The target is a DUF4275 family protein from Planococcaceae.

Target sequence: MDEFIQTQTNRLQAINVGYEVVPNSNNEMEQRWEEAFAIGISKSQKRKLAFKQCMWNVFSWGKIKCLKEHQAKGAFDLQKKAGCYLICTSSEEAIFISKASRLKAKDITHIGSDLYIVDDRFTWTYVLTHEEDCGPYFYKP

Starting minibinder sequence: NDDEMRDMLEVLLSRLPDGQVDEVKQRARELRKEAKAAGAPEELVEFYRILKDVAVVVQSERASQ

Predicted starting complex, target first:
Amino acid sequence: MDEFIQTQTNRLQAINVGYEVVPNSNNEMEQRWEEAFAIGISKSQKRKLAFKQCMWNVFSWGKIKCLKEHQAKGAFDLQKKAGCYLICTSSEEAIFISKASRLKAKDITHIGSDLYIVDDRFTWTYVLTHEEDCGPYFYKP
Amino acid sequence: NDDEMRDMLEVLLSRLPDGQVDEVKQRARELRKEAKAAGAPEELVEFYRILKDVAVVVQSERASQ
């Protein structure tokens, strides 16, 4: 959905953070996220958790131990950042930020959709959800 | 157990027309918010969340048919 791209790029422009819109054909980035962070969850359990639509359910239902809420925000703020992707579930496009050192939790606001932030090597992730009382989550295996 | 509850709810929701599945999804989200605001037991709040998730699964499976 291009609404995700427009909303996020407008916010990045407002804080003077450079970005690039990149393709996400065939859910390639969601597949990479799954391999990096949820490989140990069975296919059957992922289906019951509605994982395809809500990957964050592995955190919200306690299947993977992660930092939550203020601890997640703090970890994201302290995390050394270089390149990062911003991913929205089922979007054919994602956003790449090559110099993400300025990004803080306060700059990343909920827009009524799920947002997955991941470093360019998929070693950590920061997740905001469409559910007001779920998240944010931070996970670094 | 939650997995048994999810399985049972999926059977029930799978018998509903698409519009009614969507209505259950939307109503479950509303009821969850109302239950939280009213200070309802955590089990009821979690039930509504499970119900919403199951509706999403049913919708997803139908869309992939």
């Amino acid at each position: 959905m291009d609404e995700f791209i427009q909303t996020q790029t407008n916010r990045l422009q407002a804080i003077n953070v450079g970005y690039e819109v990149v393709p996400n054909s065939n859910n390639e980035m969601e597949q990479r996220w799954e391999e990096a962070f949820a490989i140990g969850i069975s296919k059957s359990q992922k289906r019951k958790l509605a994982f395809k639509q809500c990957m964050w359910n592995v955190f919200s239902w306690g299947k993977i131990k992660c930092l939550k809420e203020h601890q997640a925000k703090g970890a994201f703020d302290l995390q050394k950042k270089a390149g990062c992707y911003l991913i929205c579930t089922s979007s054919e496009e994602a956003i790449f930020i090559s110099k993400a050192s300025r990004l803080k939790a306060k700059d990343i606001t909920h827009i009524g959709s799920d947002l997955y932030i991941v470093d360019d090597r998929f070693t950590w992730t920061y997740v905001l959800t469409h559910e007001e009382d779920c998240g944010p989550y931070f996970y670094k295996p | 157990n939650d997995d048994e509850m999810r399985d049972m709810l999926e059977v029930l929701l799978s018998r509903l027309p698409d519009g009614q599945v969507d209505e259950v999804k939307q109503r479950a989200r509303e009821l969850r918010k109302e239950a939280k605001a009213a200070g309802a037991p955590e089990e009821l709040v979690e039930f509504y969340r499970i119900l919403k998730d199951v509706a999403v699964v049913v919708q997803s499976e139908r869309a992939s048919q």

All structures and binding outcomes here are computed predictions, not measurements.

## Trial 1: E46→L

In the starting design, the first reference, binder E46 on helix 3 rests against target W61. If E46→L is made, binding is predicted to improve. Leucine keeps that contact and probably suits the aromatic ring better than a carboxylate does. Elsewhere, binder R29 gains a hydrogen bond to the target H130 backbone, and binder R49 loses one to target N57. The variant becomes the reference.

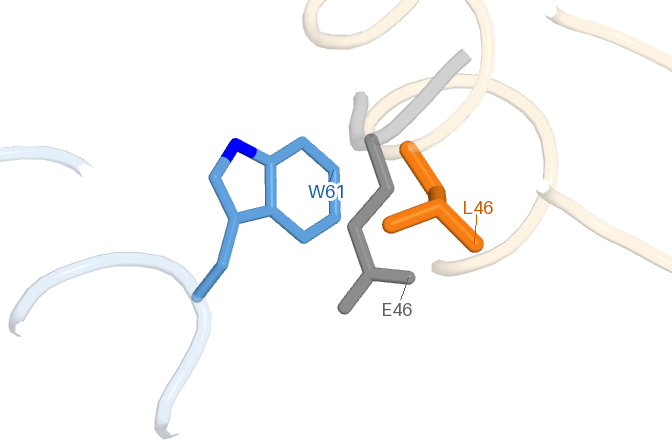
E46→L beside target W61, with the old side chain gray, the new one orange and target residues blue. Throughout, dashed lines are the polar contacts of just the one model drawn; the discussion ignores those that don't recur across predictions.

## Trial 2: R29→I and K52→R

Binder R29 (helix 2) and K52 (helix 3) each form a salt bridge with target E131 and a hydrogen bond with H130. Together, R29→I and K52→R are expected to lower affinity sharply. R52 keeps both interactions while I29 makes no lasting contact, which suggests that losing R29 is the cost, although neither edit is isolated. The reference stands.

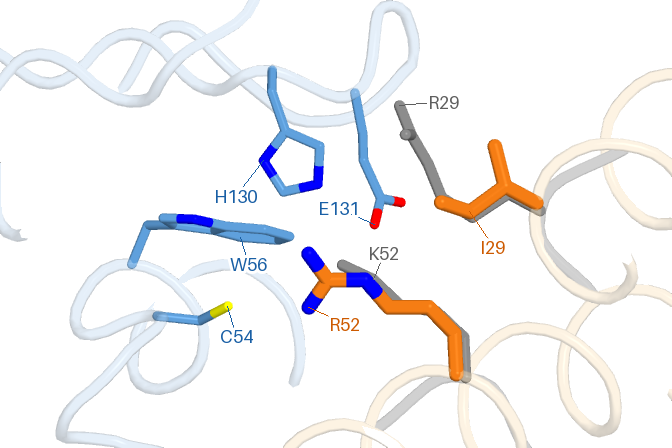
R29→I and K52→R near target H130 and E131.

## Trial 3: R6→H and V57→N

Binder R6 (helix 1) lies against target K48, and binder V57 (helix 3) against target R47 and A50. The variant with R6→H and V57→N is predicted to bind far more weakly than the reference and is dropped. It cannot be placed reliably on the target, so contacts do not explain the loss.

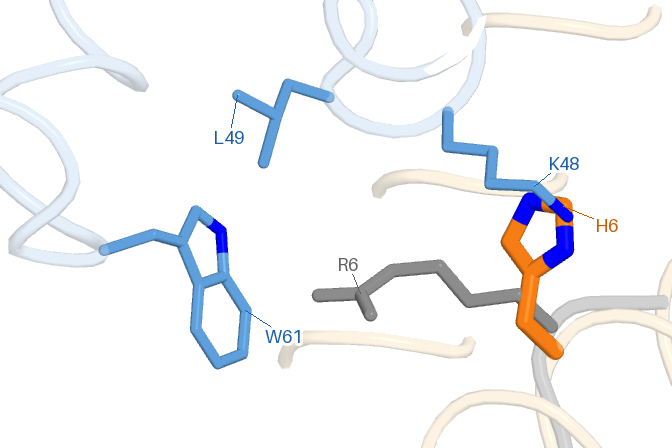
R6→H near target K48, L49 and W61, with the variant overlaid on the earlier pose.

## Trial 4: R6→H

R6→H alone replaces the binder arginine that touches target K48. The computed result is a large regression, again with an uncertain binding position. This edit is therefore enough to harm the present reference, which is retained.

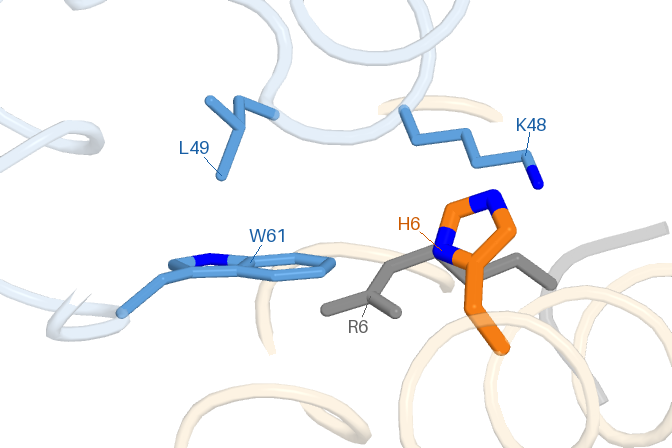
R6→H with target K48, L49 and W61.

## Trial 5: D7→E

Binder D7 on helix 1 forms a salt bridge with target K48. D7→E is of interest because it preserves the charge yet impairs predicted binding. E7 only grazes K48, which pairs with binder D3 instead. The longer side chain probably misplaces the carboxylate, and D7 stays.

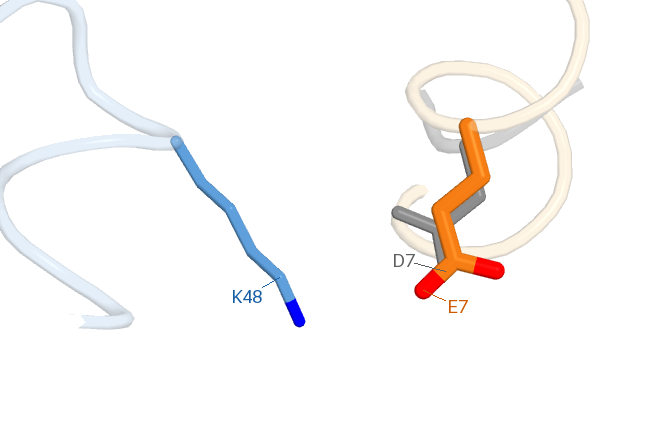
D7→E beside target K48.

## Trial 6: I50→K and V57→L

On binder helix 3, I50 contacts target W61, and V57 contacts target R47 and A50. With I50→K and V57→L, binding is expected to be far poorer. No dependable complex emerges. A charge beside W61 or extra bulk near A50 could be responsible, and neither edit is kept.

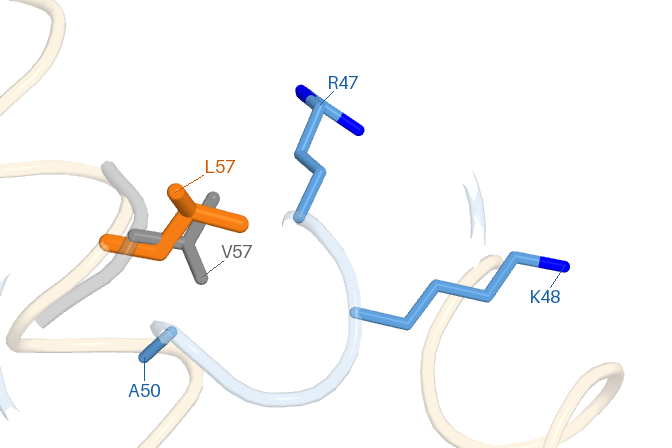
V57→L near target R47, K48 and A50.

## Trial 7: V57→D

V57→D changes only the binder valine that meets target R47 and A50. It is expected to reduce affinity greatly and is rejected. The placement is too uncertain to give contacts, but burying a carboxylate against a small nonpolar patch is plausibly costly.

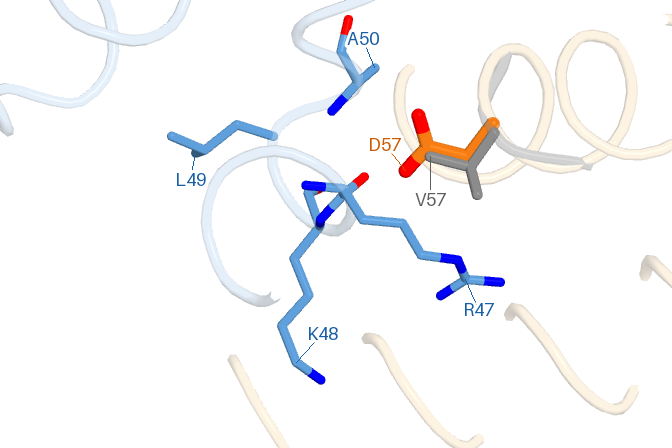
V57→D near target R47 and A50, with the variant overlaid on the earlier pose.

## Trial 8: R49→E and D53→Y

On binder helix 3, R49 hydrogen-bonds to target S60 and leans on W61, while D53 hydrogen-bonds to target N57 and W61. The variant with R49→E and D53→Y is modelled as a much weaker binder, with no trustworthy position on the target. The charge reversal, the bulky ring or both may disrupt these bonds. The reference is unchanged.

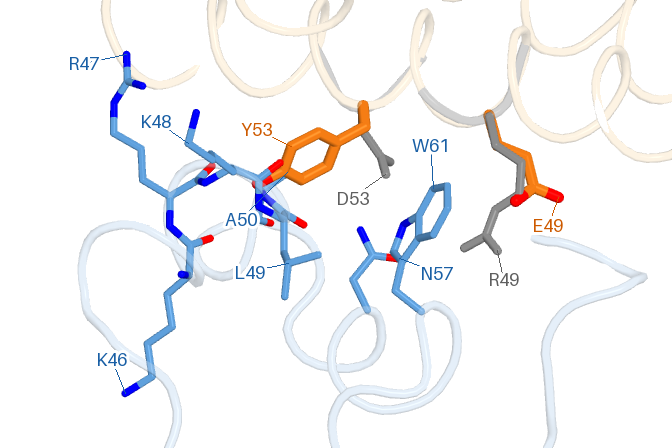
R49→E and D53→Y near target A50, N57 and W61, overlaid on the earlier pose.

## Trial 9: R6→H and R49→H

R6→H and R49→H replace two binder arginines, one touching target K48 and the other target S60 and W61. The prediction is a large improvement, and both edits enter the reference.

H6 hydrogen-bonds to the target K48 backbone and contacts K48 and W61. H49 sits against target W56 and S60 and hydrogen-bonds to N57 and S60. Binder K33 now touches target D133, and binder K36 trades its salt bridge with D133 for one with target E69 and a hydrogen bond to the D133 backbone. Binder R29 and K52 lose their hydrogen bonds to target H130.

Since R6→H alone is harmful, adding R49→H accounts for the reversal. The compact ring may reseat the binder in a way that accommodates H6, though R49→H by itself is untested.

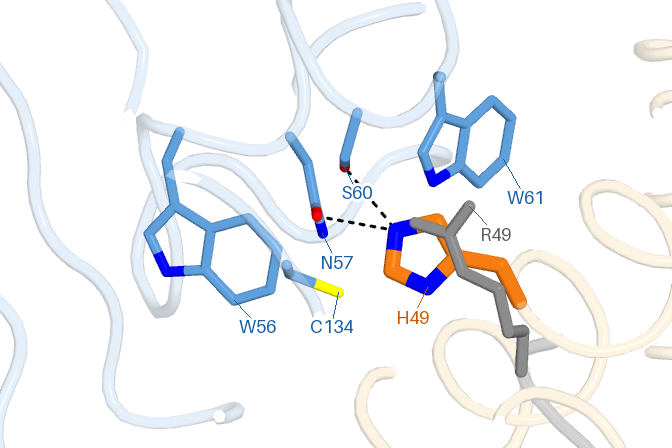
R49→H among target W56, N57, S60 and W61.

## Trial 10: N1→S and V56→I

Binder N1, in a terminal loop, has no stable target contact, and V56 on helix 3 touches target Q53. N1→S with V56→I is notable for scarcely moving predicted binding. S1 remains unengaged and I56 still meets Q53, so the extra carbon seems to add little. Neither edit is adopted.

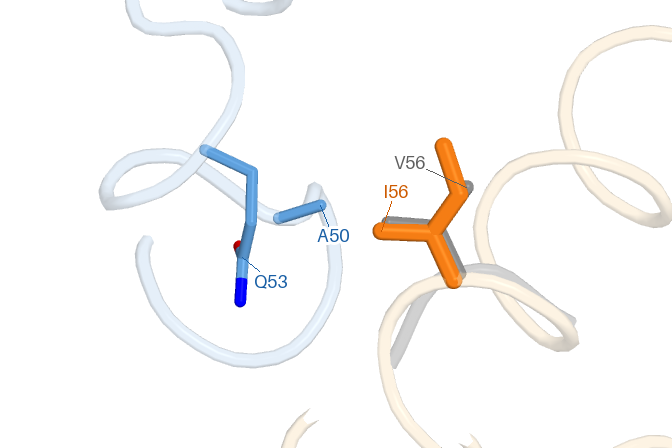
V56→I near target A50 and Q53.

## Trial 11: K36→D

Binder K36 on helix 2 pairs with target E69 and bonds to the D133 backbone. If K36→D is made, binding is predicted to be much poorer. D36 lies close to target D133, so repulsion between acids probably replaces attraction. K36 is retained.

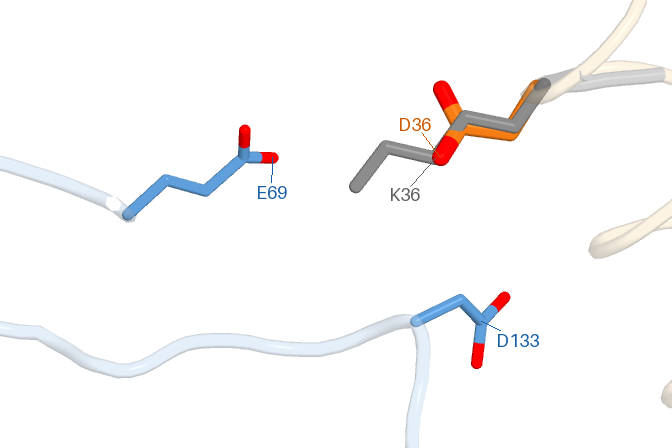
K36→D near target E69 and D133.

## Trial 12: K36→E

K36→E puts a longer acid in place of the same binder lysine, facing target E69 and D133. It is expected to lower affinity severely and is discarded. No reliable arrangement is found, but the outcome fits the same charge mismatch.

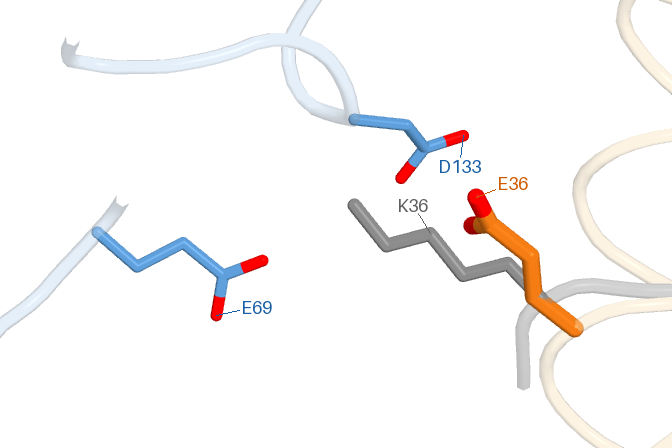
K36→E near target E69 and D133.

## Trial 13: E61→D

Binder E61 on helix 3 forms a salt bridge with target R47. The E61→D variant is predicted to bind about as well as the reference. D61 preserves the bridge, suggesting that either length of acid serves here. The reference keeps E61.

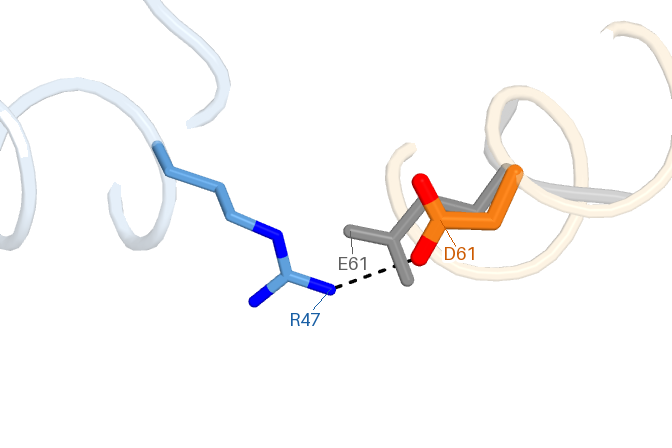
E61→D beside target R47.

## Trial 14: D3→Y

Binder D3 on helix 1 only brushes target Q45 and K48. For D3→Y, the computed outcome is an improvement. Y3 nestles against target Q45, K48, W61 and K63, its broad ring probably covering surface that aspartate cannot reach. Binder D2 also gains contact with target W61, and binder D53 with target A50. This variant becomes the reference.

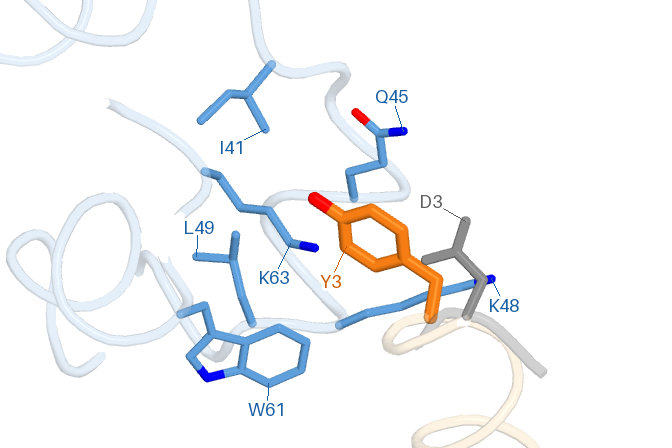
D3→Y among target Q45, K48, W61 and K63.

## Trial 15: R29→Y

Binder R29 lies along target E131 and forms a salt bridge with it. R29→Y merits attention because it removes the charge yet leaves modelled binding about the same. Y29 still rests on E131, so contact may matter more here than the ion pair. The edit is not carried forward.

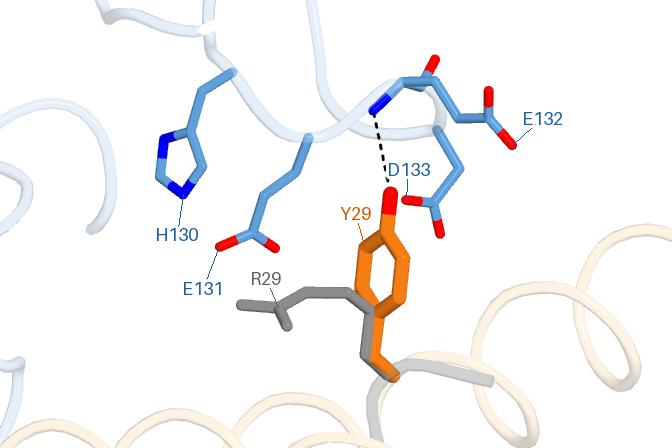
R29→Y near target H130, E131, E132 and D133.

## Trial 16: E10→Q and E61→R

Binder E10 (helix 1) and E61 (helix 3) both form salt bridges with target R47. If E10→Q and E61→R are made, binding is expected to be poorer. Neither new residue holds a target contact. R47's loss of both acidic partners is the likely cause, though each edit's share is unknown. The reference stands.

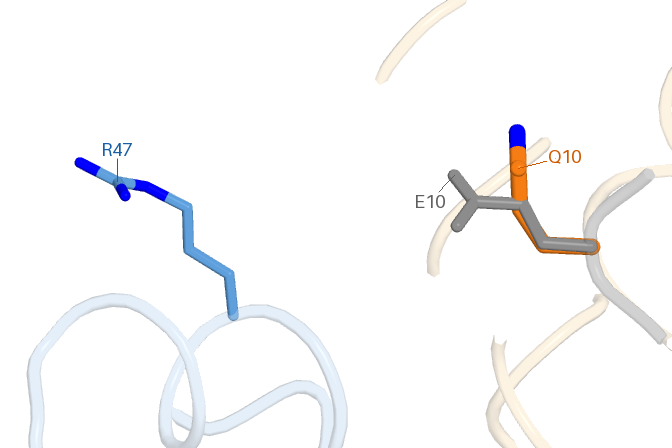
E10→Q beside target R47.

## Final design and target preferences

The best design carries D3→Y, R6→H, E46→L and R49→H. It is predicted to bind far better than the start, with a confidently modelled interface.

Final sequence: NDYEMHDMLEVLLSRLPDGQVDEVKQRARELRKEAKAAGAPEELVLFYHILKDVAVVVQSERASQ

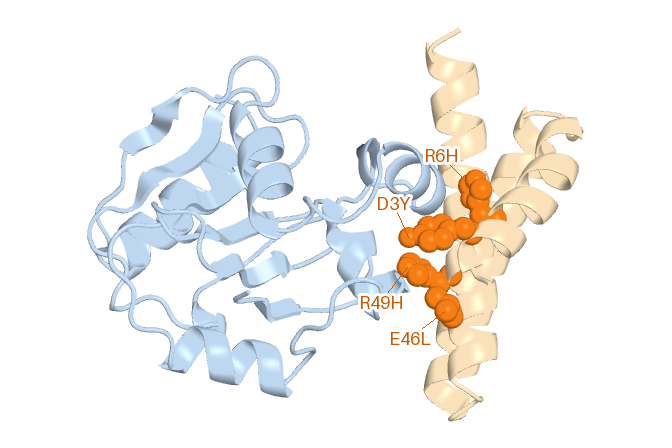
The final complex, with the target pale blue, the binder pale orange and the side chains changed from the start as orange spheres.

The predictions favor aromatic and nonpolar side chains around target W61, supplied by binder Y3, L46 and I50. Beside them, binder H49 and D53 provide hydrogen bonds to the target patch of N57, S60 and W61. Histidine at binder position 6 is favored together with H49, but not with R49. Valine suits binder position 57 against target A50, where every variant tried fares much worse, although only aspartate is tested alone.

Around this core, the predictions favor complementary charges. Target K48 prefers aspartate to glutamate at binder position 7, and target R47 pairs with binder E10 and either acid at 61. The acidic target loop from E131 to D133 is met by binder R29, R32, K33, K36 and K52, with tyrosine tolerated at 29. The predictions argue against acids at binder positions 36 and 57 and against removing both partners of target R47. Less certainly, because the evidence comes from paired edits, they disfavor binder I29, E49, K50 and Y53.